# Reshaping a minibinder against 4-diphosphocytidyl-2-C-methyl-D-erythritol kinase

A phenylalanine on a helix of the target, 4-diphosphocytidyl-2-C-methyl-D-erythritol kinase, marks this site. Side chains from two helices of a 77-residue minibinder gather around it.

The target's sequence: MSHEIMRLSAFAPAKVNLFLHVGGPDGEGYHPISSLMVFADVGDRVNLQPADAPAFETSGPFGDQIPAGGDNLVVRAGQAFHRRLGGPVPPYRLILEKHLPIAAGLGGGSSDAGAALKLLRDALAPALSDDDLEALAASLGADGAACLRARALIAEGRGERLSPAPRLPELNAVLVNPGAPSPTGAVYRAYDAGVHPDGAAMPPMPDHLESAEEAAAWLAFATRNDLEAPAVRLEPHIGEVLDVLRGEPESLLVRMSGSGATCFALCASDIEAEGLAERLETMRPDWWVRRCRLS

The starting binder: MKRKLDLESLIKQFQILPKILEFMIEKGVSKEELEDQIDNYFDEMEELAKESGNPEALKEIKYQRKEFKKLLDEVFK

A model of the two together, with the target as the first chain:
């Protein structure tokens, strides 16, 4: 096919915060964090195709929820990439298949942007390194570099200071989103109304974790998501998801990801995660439920 | 609905927990902080056992809480 070298696709994994420690706002209003981020084998997909004129299109179950003409990290990634190159740009079409719920605490927008940057690099500037792309991704938002790297990592600072994660066992999980909004800014404002003596301090970090049970125990005992309680106060549907998941025997650890509204349950095995997900899909067809592996 | 508790699952969790506590002590976590974390963990477990109406699980949870606090007292002696 004459266009095969221009027709490219990239997977954009969901990001999950296994823990999220948050400090008080700095002088610019940003909150320092420390977080263990892992990436799921469920996510969005970005496609690049040749075109007669520049185009951006959306598809998938959540594609219609992306605002027309609104600020979009995939579009911004394209703009940042072209400013970096500085030369003429052949026209192309980017198609975002949106499978993740919008603004769901899963870093979907940043992951989509990272996938788009990789596609544009491969098509237009294959000499640019992954480090070059991480710098571009970082300019788009705090999660940008992490989501471009898309492997288990520790994030500190505003989310931009990255370091290696401990060696993790196979992690099986179920992701659940109740379909209710959890606006990040509102959650942080609710967080600011409380008292948080531990701030963004790193927990005691193991070098490795040998099993899902050990990982869940360490996470439960030594870590938290500081945005969970404020998010539940603002959106009780998150609390309902957490309560249902905590009542299930397969759940080793149940926690909200990021600012929500998506929650996760770590499970001991693929079979247990699959069984839990199937049961939840039957009990709550109004919920978005996905079994995944995290790495 | 609340987390379902069964005794075999509890025994597995309690078998892992000493390893996590030893690790945290090695990393310099204070006795007071560890006691707080033990209390938070076991408070949640007791609540689950009460809600599920499982007095055998509740009894085991209370026993293990005492054993882990004794362990901390011995280590920090």

Every structure and change in binding described here is computed, and none is measured. Each swap is made in the binder, on the best design so far, and judged against that design.

## 1. p.Lys19Tyr and p.Phe23Tyr

How should a design with p.Lys19Tyr and p.Phe23Tyr rank against the starting binder?

Far below it in predicted binding. On the binder's first helix, Lys19 forms a salt bridge with target Glu214, and Phe23 rests against target Pro204, Met205 and Pro206. The double variant cannot be placed reliably on the target, and neither swap can be blamed alone. Both are dropped.

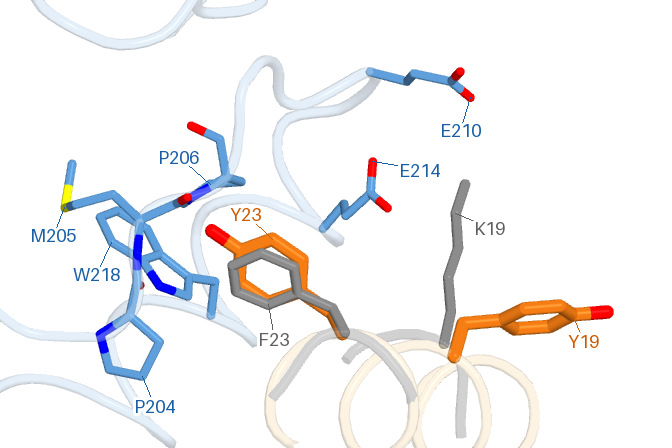
p.Lys19Tyr and p.Phe23Tyr laid onto the earlier pose, with old side chains gray, new ones orange, and target residues, including Pro204, Met205, Pro206 and Glu214, blue. These views use one predicted model apiece and draw its polar contacts as dashes; the text goes by what most predictions agree on, which may be fewer bonds.

## 2. p.Asn40Arg

Does p.Asn40Arg do anything to binding at all?

Yes, it is predicted to strengthen it. Asn40, on the binder's second helix, has no lasting contact with the target. The longer, positively charged arginine reaches target Asp198, and this salt bridge probably explains the gain. The swap is kept.

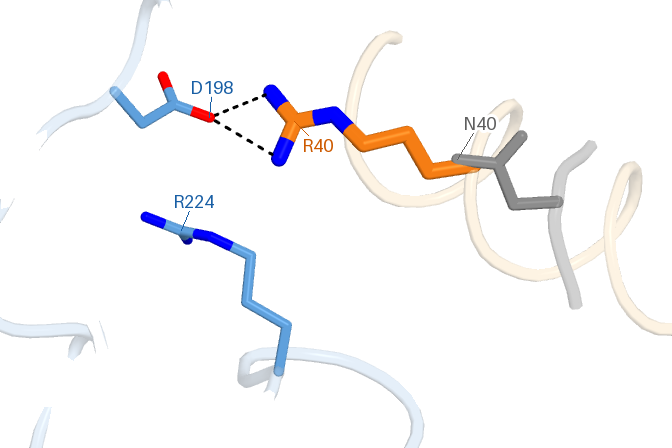
p.Asn40Arg with target Asp198 and Arg224.

## 3. p.Leu21Val

Is p.Leu21Val affinity-enhancing, affinity-reducing or affinity-neutral?

Affinity-enhancing, by prediction, and it is carried forward. Both side chains meet target Phe221 from the first helix, so the contacts do not explain the gain. The smaller valine may simply fit more easily beside the ring.

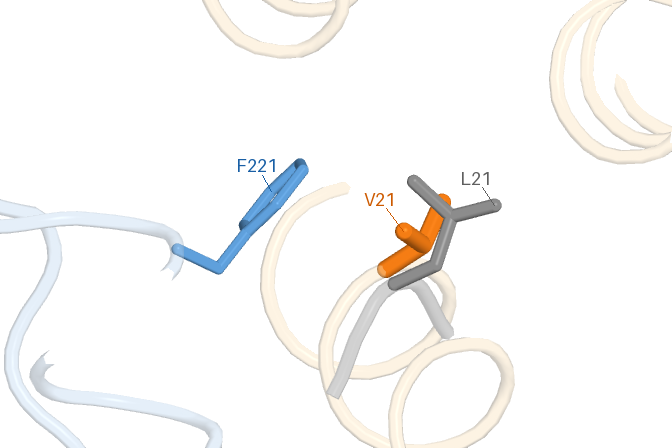
p.Leu21Val beside target Phe221.

## 4. p.Lys19Asn

Where should p.Lys19Asn rank against the best design so far?

About level in modelled binding, so Lys19 stays. The short, neutral asparagine gives up the salt bridge to target Glu214. Meanwhile, binder Ile20 gains contact with target Ala217 and Phe221, and binder Lys27 with target Pro204. Either the bridge is worth little or the added packing may offset its loss.

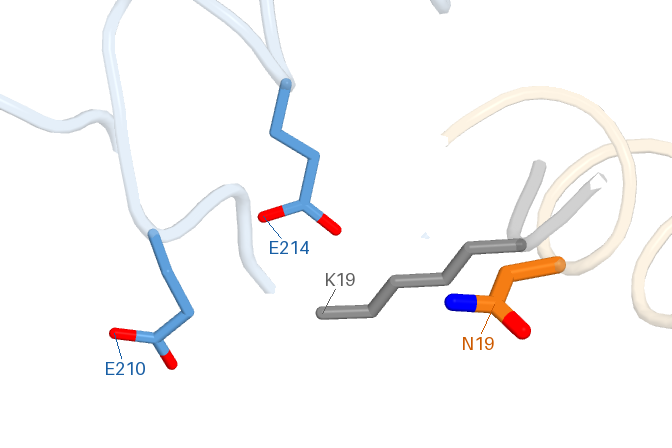
p.Lys19Asn with target Glu210 and Glu214.

## 5. p.Lys19Arg

Does p.Lys19Arg change binding?

Yes, predicted binding weakens, and the swap is discarded. Arginine preserves the salt bridge to target Glu214 but no longer lies against that residue as lysine does. Since neutral asparagine is tolerated, fit seems to matter more than charge here.

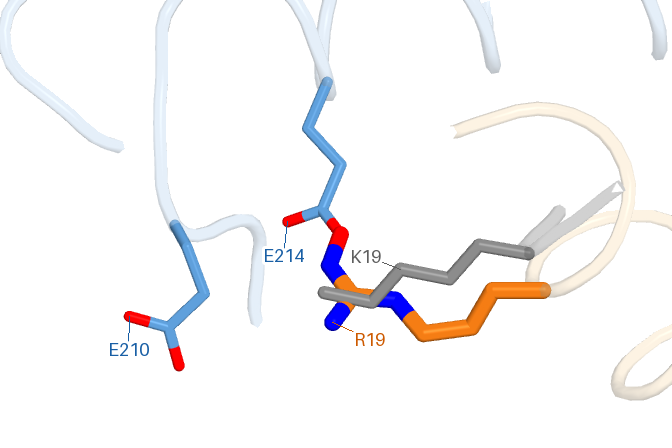
p.Lys19Arg with target Glu210 and Glu214.

## 6. p.Lys12Arg

Does p.Lys12Arg raise affinity, lower it or leave it alone?

It raises computed affinity and joins the best design so far. Lys12, on the binder's first helix, has no stable partner on the target. Arginine hydrogen-bonds to the backbone of Pro249 in a target loop, plausibly helped by its long reach and several donor groups.

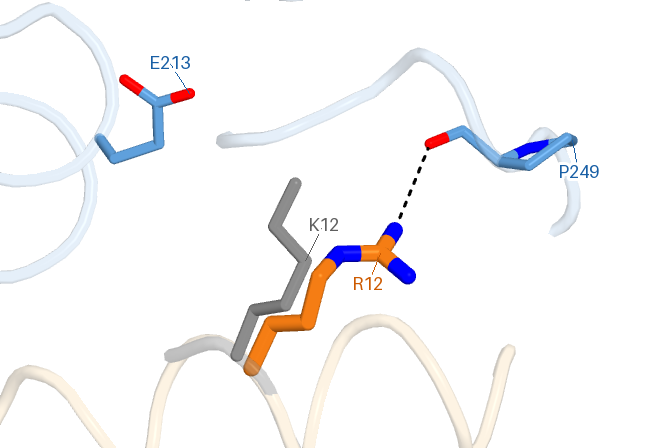
p.Lys12Arg with target Glu213 and Pro249.

## 7. p.Arg12Gln

How should p.Arg12Gln rank against the best design so far?

Below it in predicted binding, so Arg12 remains. Glutamine can donate hydrogen bonds but appears too short here, and the bond to target Pro249 disappears. Binder Ile20 and Leu48 gain contact with target Phe221 and Arg246, respectively, but binder Glu51 comes close to target Asp243, where like charges may repel.

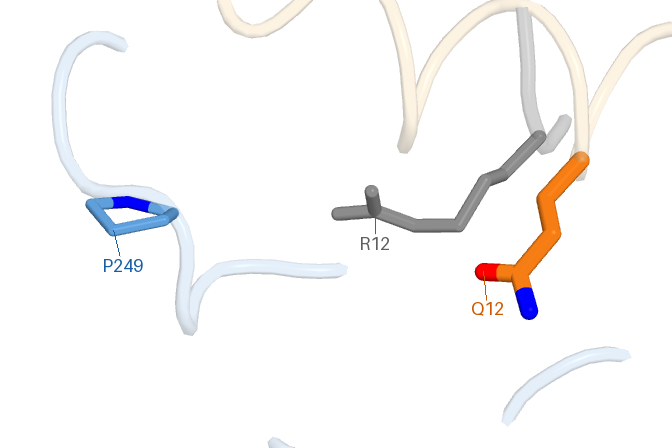
p.Arg12Gln with target Pro249.

## 8. p.Gln13Lys

Does p.Gln13Lys have any effect on binding?

Yes, it is predicted to weaken it greatly, and it is not kept. Gln13, on the binder's first helix, sits against target Ala217. Lysine only grazes target Ser251, and binder Ile16 also loses contact with Ala217. A longer, charged side chain seems to disturb the close fit around this small residue.

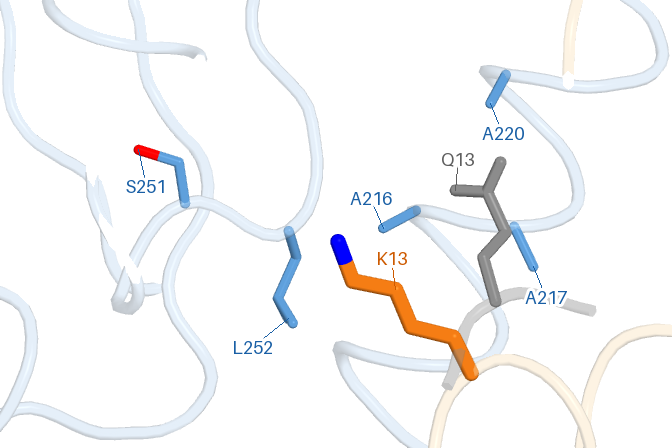
p.Gln13Lys with target Ala216, Ala217, Ala220, Ser251 and Leu252.

## 9. p.Met24Asp

Is p.Met24Asp affinity-enhancing, affinity-reducing or affinity-neutral?

Affinity-reducing in the prediction, so Met24 stays. From the binder's first helix, methionine spans target Pro204 and Phe221. Aspartate retains only Pro204, although binder Ile20 now meets Phe221. A short, charged group is probably a poor match for these nonpolar rings.

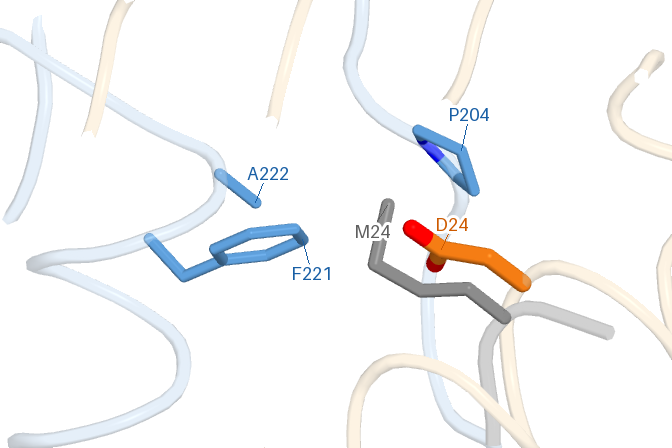
p.Met24Asp with target Pro204, Phe221 and Ala222.

## 10. p.Asp6Thr

Where does p.Asp6Thr stand against the best design so far?

Far below it in computed binding, and it is set aside. Asp6, in the binder's opening loop, brushes target Arg246, Gly247 and Pro249, whereas threonine settles against Gly247 alone. These contacts hardly explain so large a loss, though aspartate's charge or its influence on loop shape may matter.

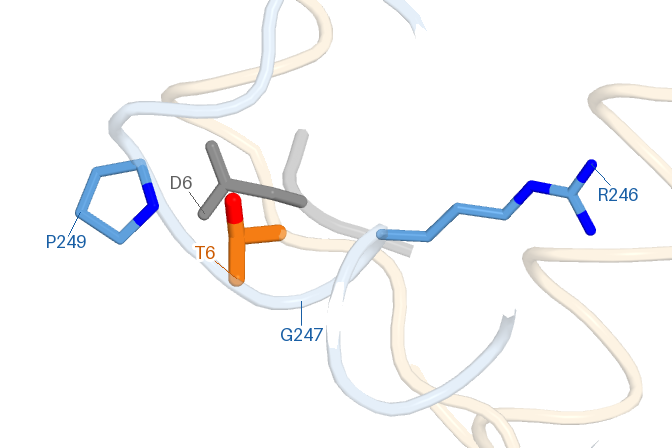
p.Asp6Thr with target Arg246, Gly247 and Pro249.

## 11. p.Met24Gln

Does p.Met24Gln do anything to binding?

Yes, modelled binding weakens sharply, and Met24 again stays. Like aspartate, glutamine holds on to target Pro204 but loses target Phe221, which binder Ile20 picks up. Because glutamine is neutral and close to methionine in length, polarity is the likelier shared problem.

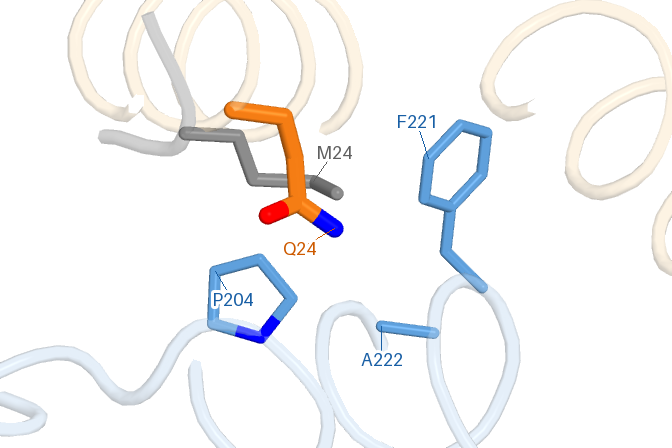
p.Met24Gln with target Pro204, Phe221 and Ala222.

## 12. p.Arg12His

Does p.Arg12His enhance affinity, reduce it or make no difference?

It greatly reduces predicted affinity, so Arg12 is retained. Histidine leans on target Glu213 and forfeits the hydrogen bond to target Pro249. Of lysine, glutamine, histidine and arginine, only arginine makes that bond, which suggests why it is favored.

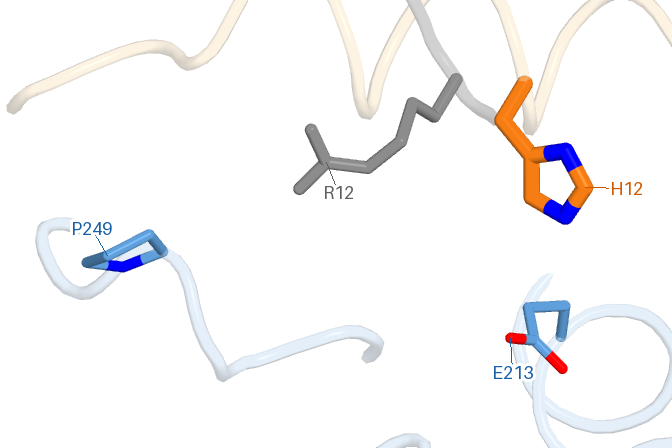
p.Arg12His with target Glu213 and Pro249.

## 13. p.Leu17Phe

How should p.Leu17Phe rank against the best design so far?

Far below it in expected binding, and the swap is dropped. Leu17, on the binder's first helix, lies against target Phe221. Phenylalanine keeps that contact and adds target Ala217, while binder Gln13 gains a hydrogen bond to the backbone of target Leu252. Added contacts do not account for a loss, but the larger ring may crowd the interface.

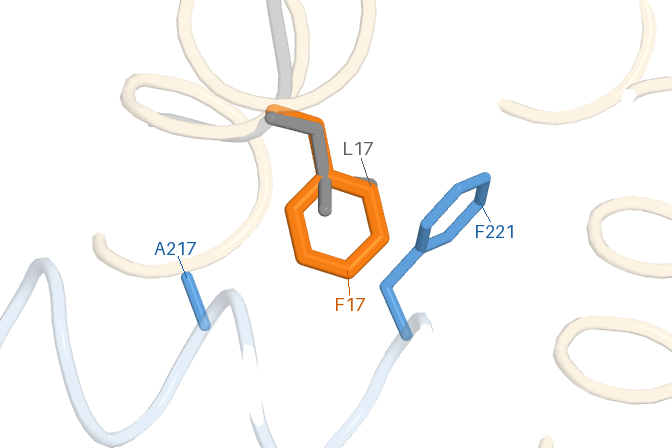
p.Leu17Phe with target Ala217 and Phe221.

## 14. p.Met24Phe and p.Leu71Arg

Do p.Met24Phe and p.Leu71Arg together affect binding?

Yes, they are predicted to strengthen it, and both are kept. Binder Phe24 preserves methionine's contacts with target Pro204 and Phe221 and adds Ala222, consistent with a nonpolar preference here. Position 71, on the binder's third helix, has no settled target contact before or after.

Elsewhere, binder Asp6 meets target Glu248, binder Ser9 hydrogen-bonds to the backbone of target Ser251, and binder Ile20 reaches Phe221, while binder Val29 loses Pro204. The contribution of each swap cannot be separated.

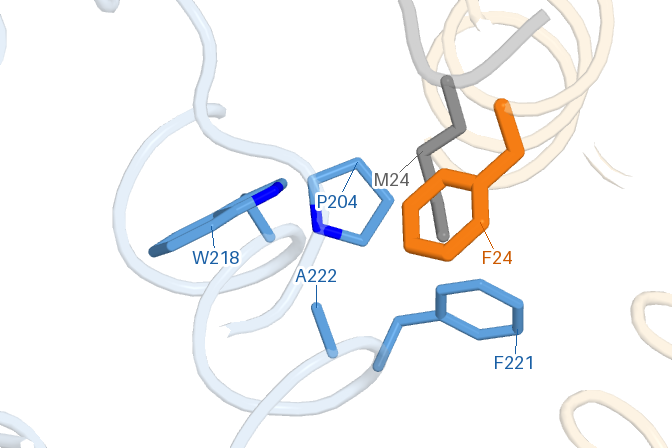
p.Met24Phe with target Pro204, Trp218, Phe221 and Ala222.

## 15. p.Lys27Trp, p.Ile38Leu and p.Arg40Trp

Is the combination of p.Lys27Trp, p.Ile38Leu and p.Arg40Trp affinity-enhancing, affinity-reducing or affinity-neutral?

Affinity-enhancing, as modelled, and all three are kept. On the binder's first helix, Lys27 touches target Pro204, and the broader Trp27 covers target Met205 as well. On its second helix, Leu38 meets target Phe221 as isoleucine does. Binder Trp40 trades the salt bridge with target Asp198 for glancing contact with target Ala220, Phe221, Thr223 and Arg224. Better nonpolar packing may outweigh the lost bridge, but no single swap can be credited.

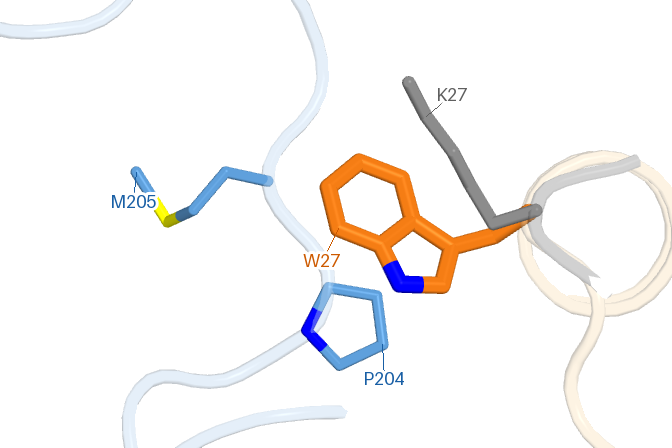
p.Lys27Trp with target Pro204 and Met205.

## What does this target want from a binder?

Design 15 is the best overall, with a confidently modelled interface and far better predicted binding than the start. It carries p.Lys12Arg, p.Leu21Val, p.Met24Phe, p.Lys27Trp, p.Ile38Leu, p.Asn40Trp and p.Leu71Arg.

Its sequence: MKRKLDLESLIRQFQILPKIVEFFIEWGVSKEELEDQLDWYFDEMEELAKESGNPEALKEIKYQRKEFKKRLDEVFK

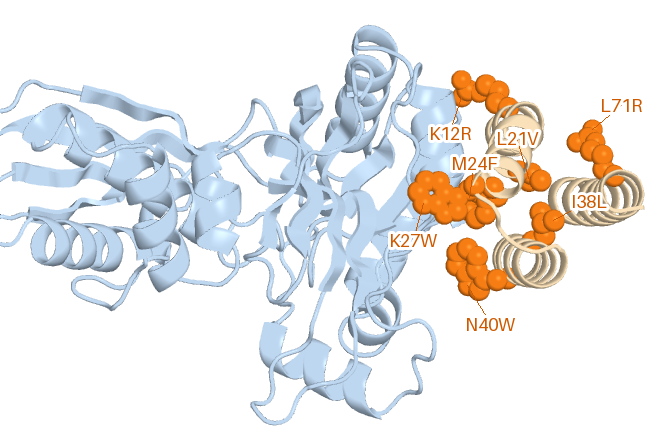
The whole final complex, with the target pale blue, the binder pale orange, and side chains that differ from the start as orange spheres.

The predictions favor a closely fitted, mostly nonpolar collar around target Phe221, including binder Leu17, Ile20, Val21, Phe24, Leu34, Leu38 and Tyr41. Size matters: leucine is preferred to phenylalanine at 17, and valine to leucine at 21. Large aromatic side chains find room toward the target's Pro204 loop, at binder positions 23, 24 and 27.

Along the target's Arg246 to Ser251 stretch, the predictions favor binder Asp6 and Arg12, both hydrogen-bonded to target backbone in the final model, with binder Gln13 nearby against target Ala217. Binder position 19 accepts lysine or asparagine. The predictions argue against polar side chains at 24, lysine at 13, threonine at 6, arginine at 19 and replacing the arginine at 12.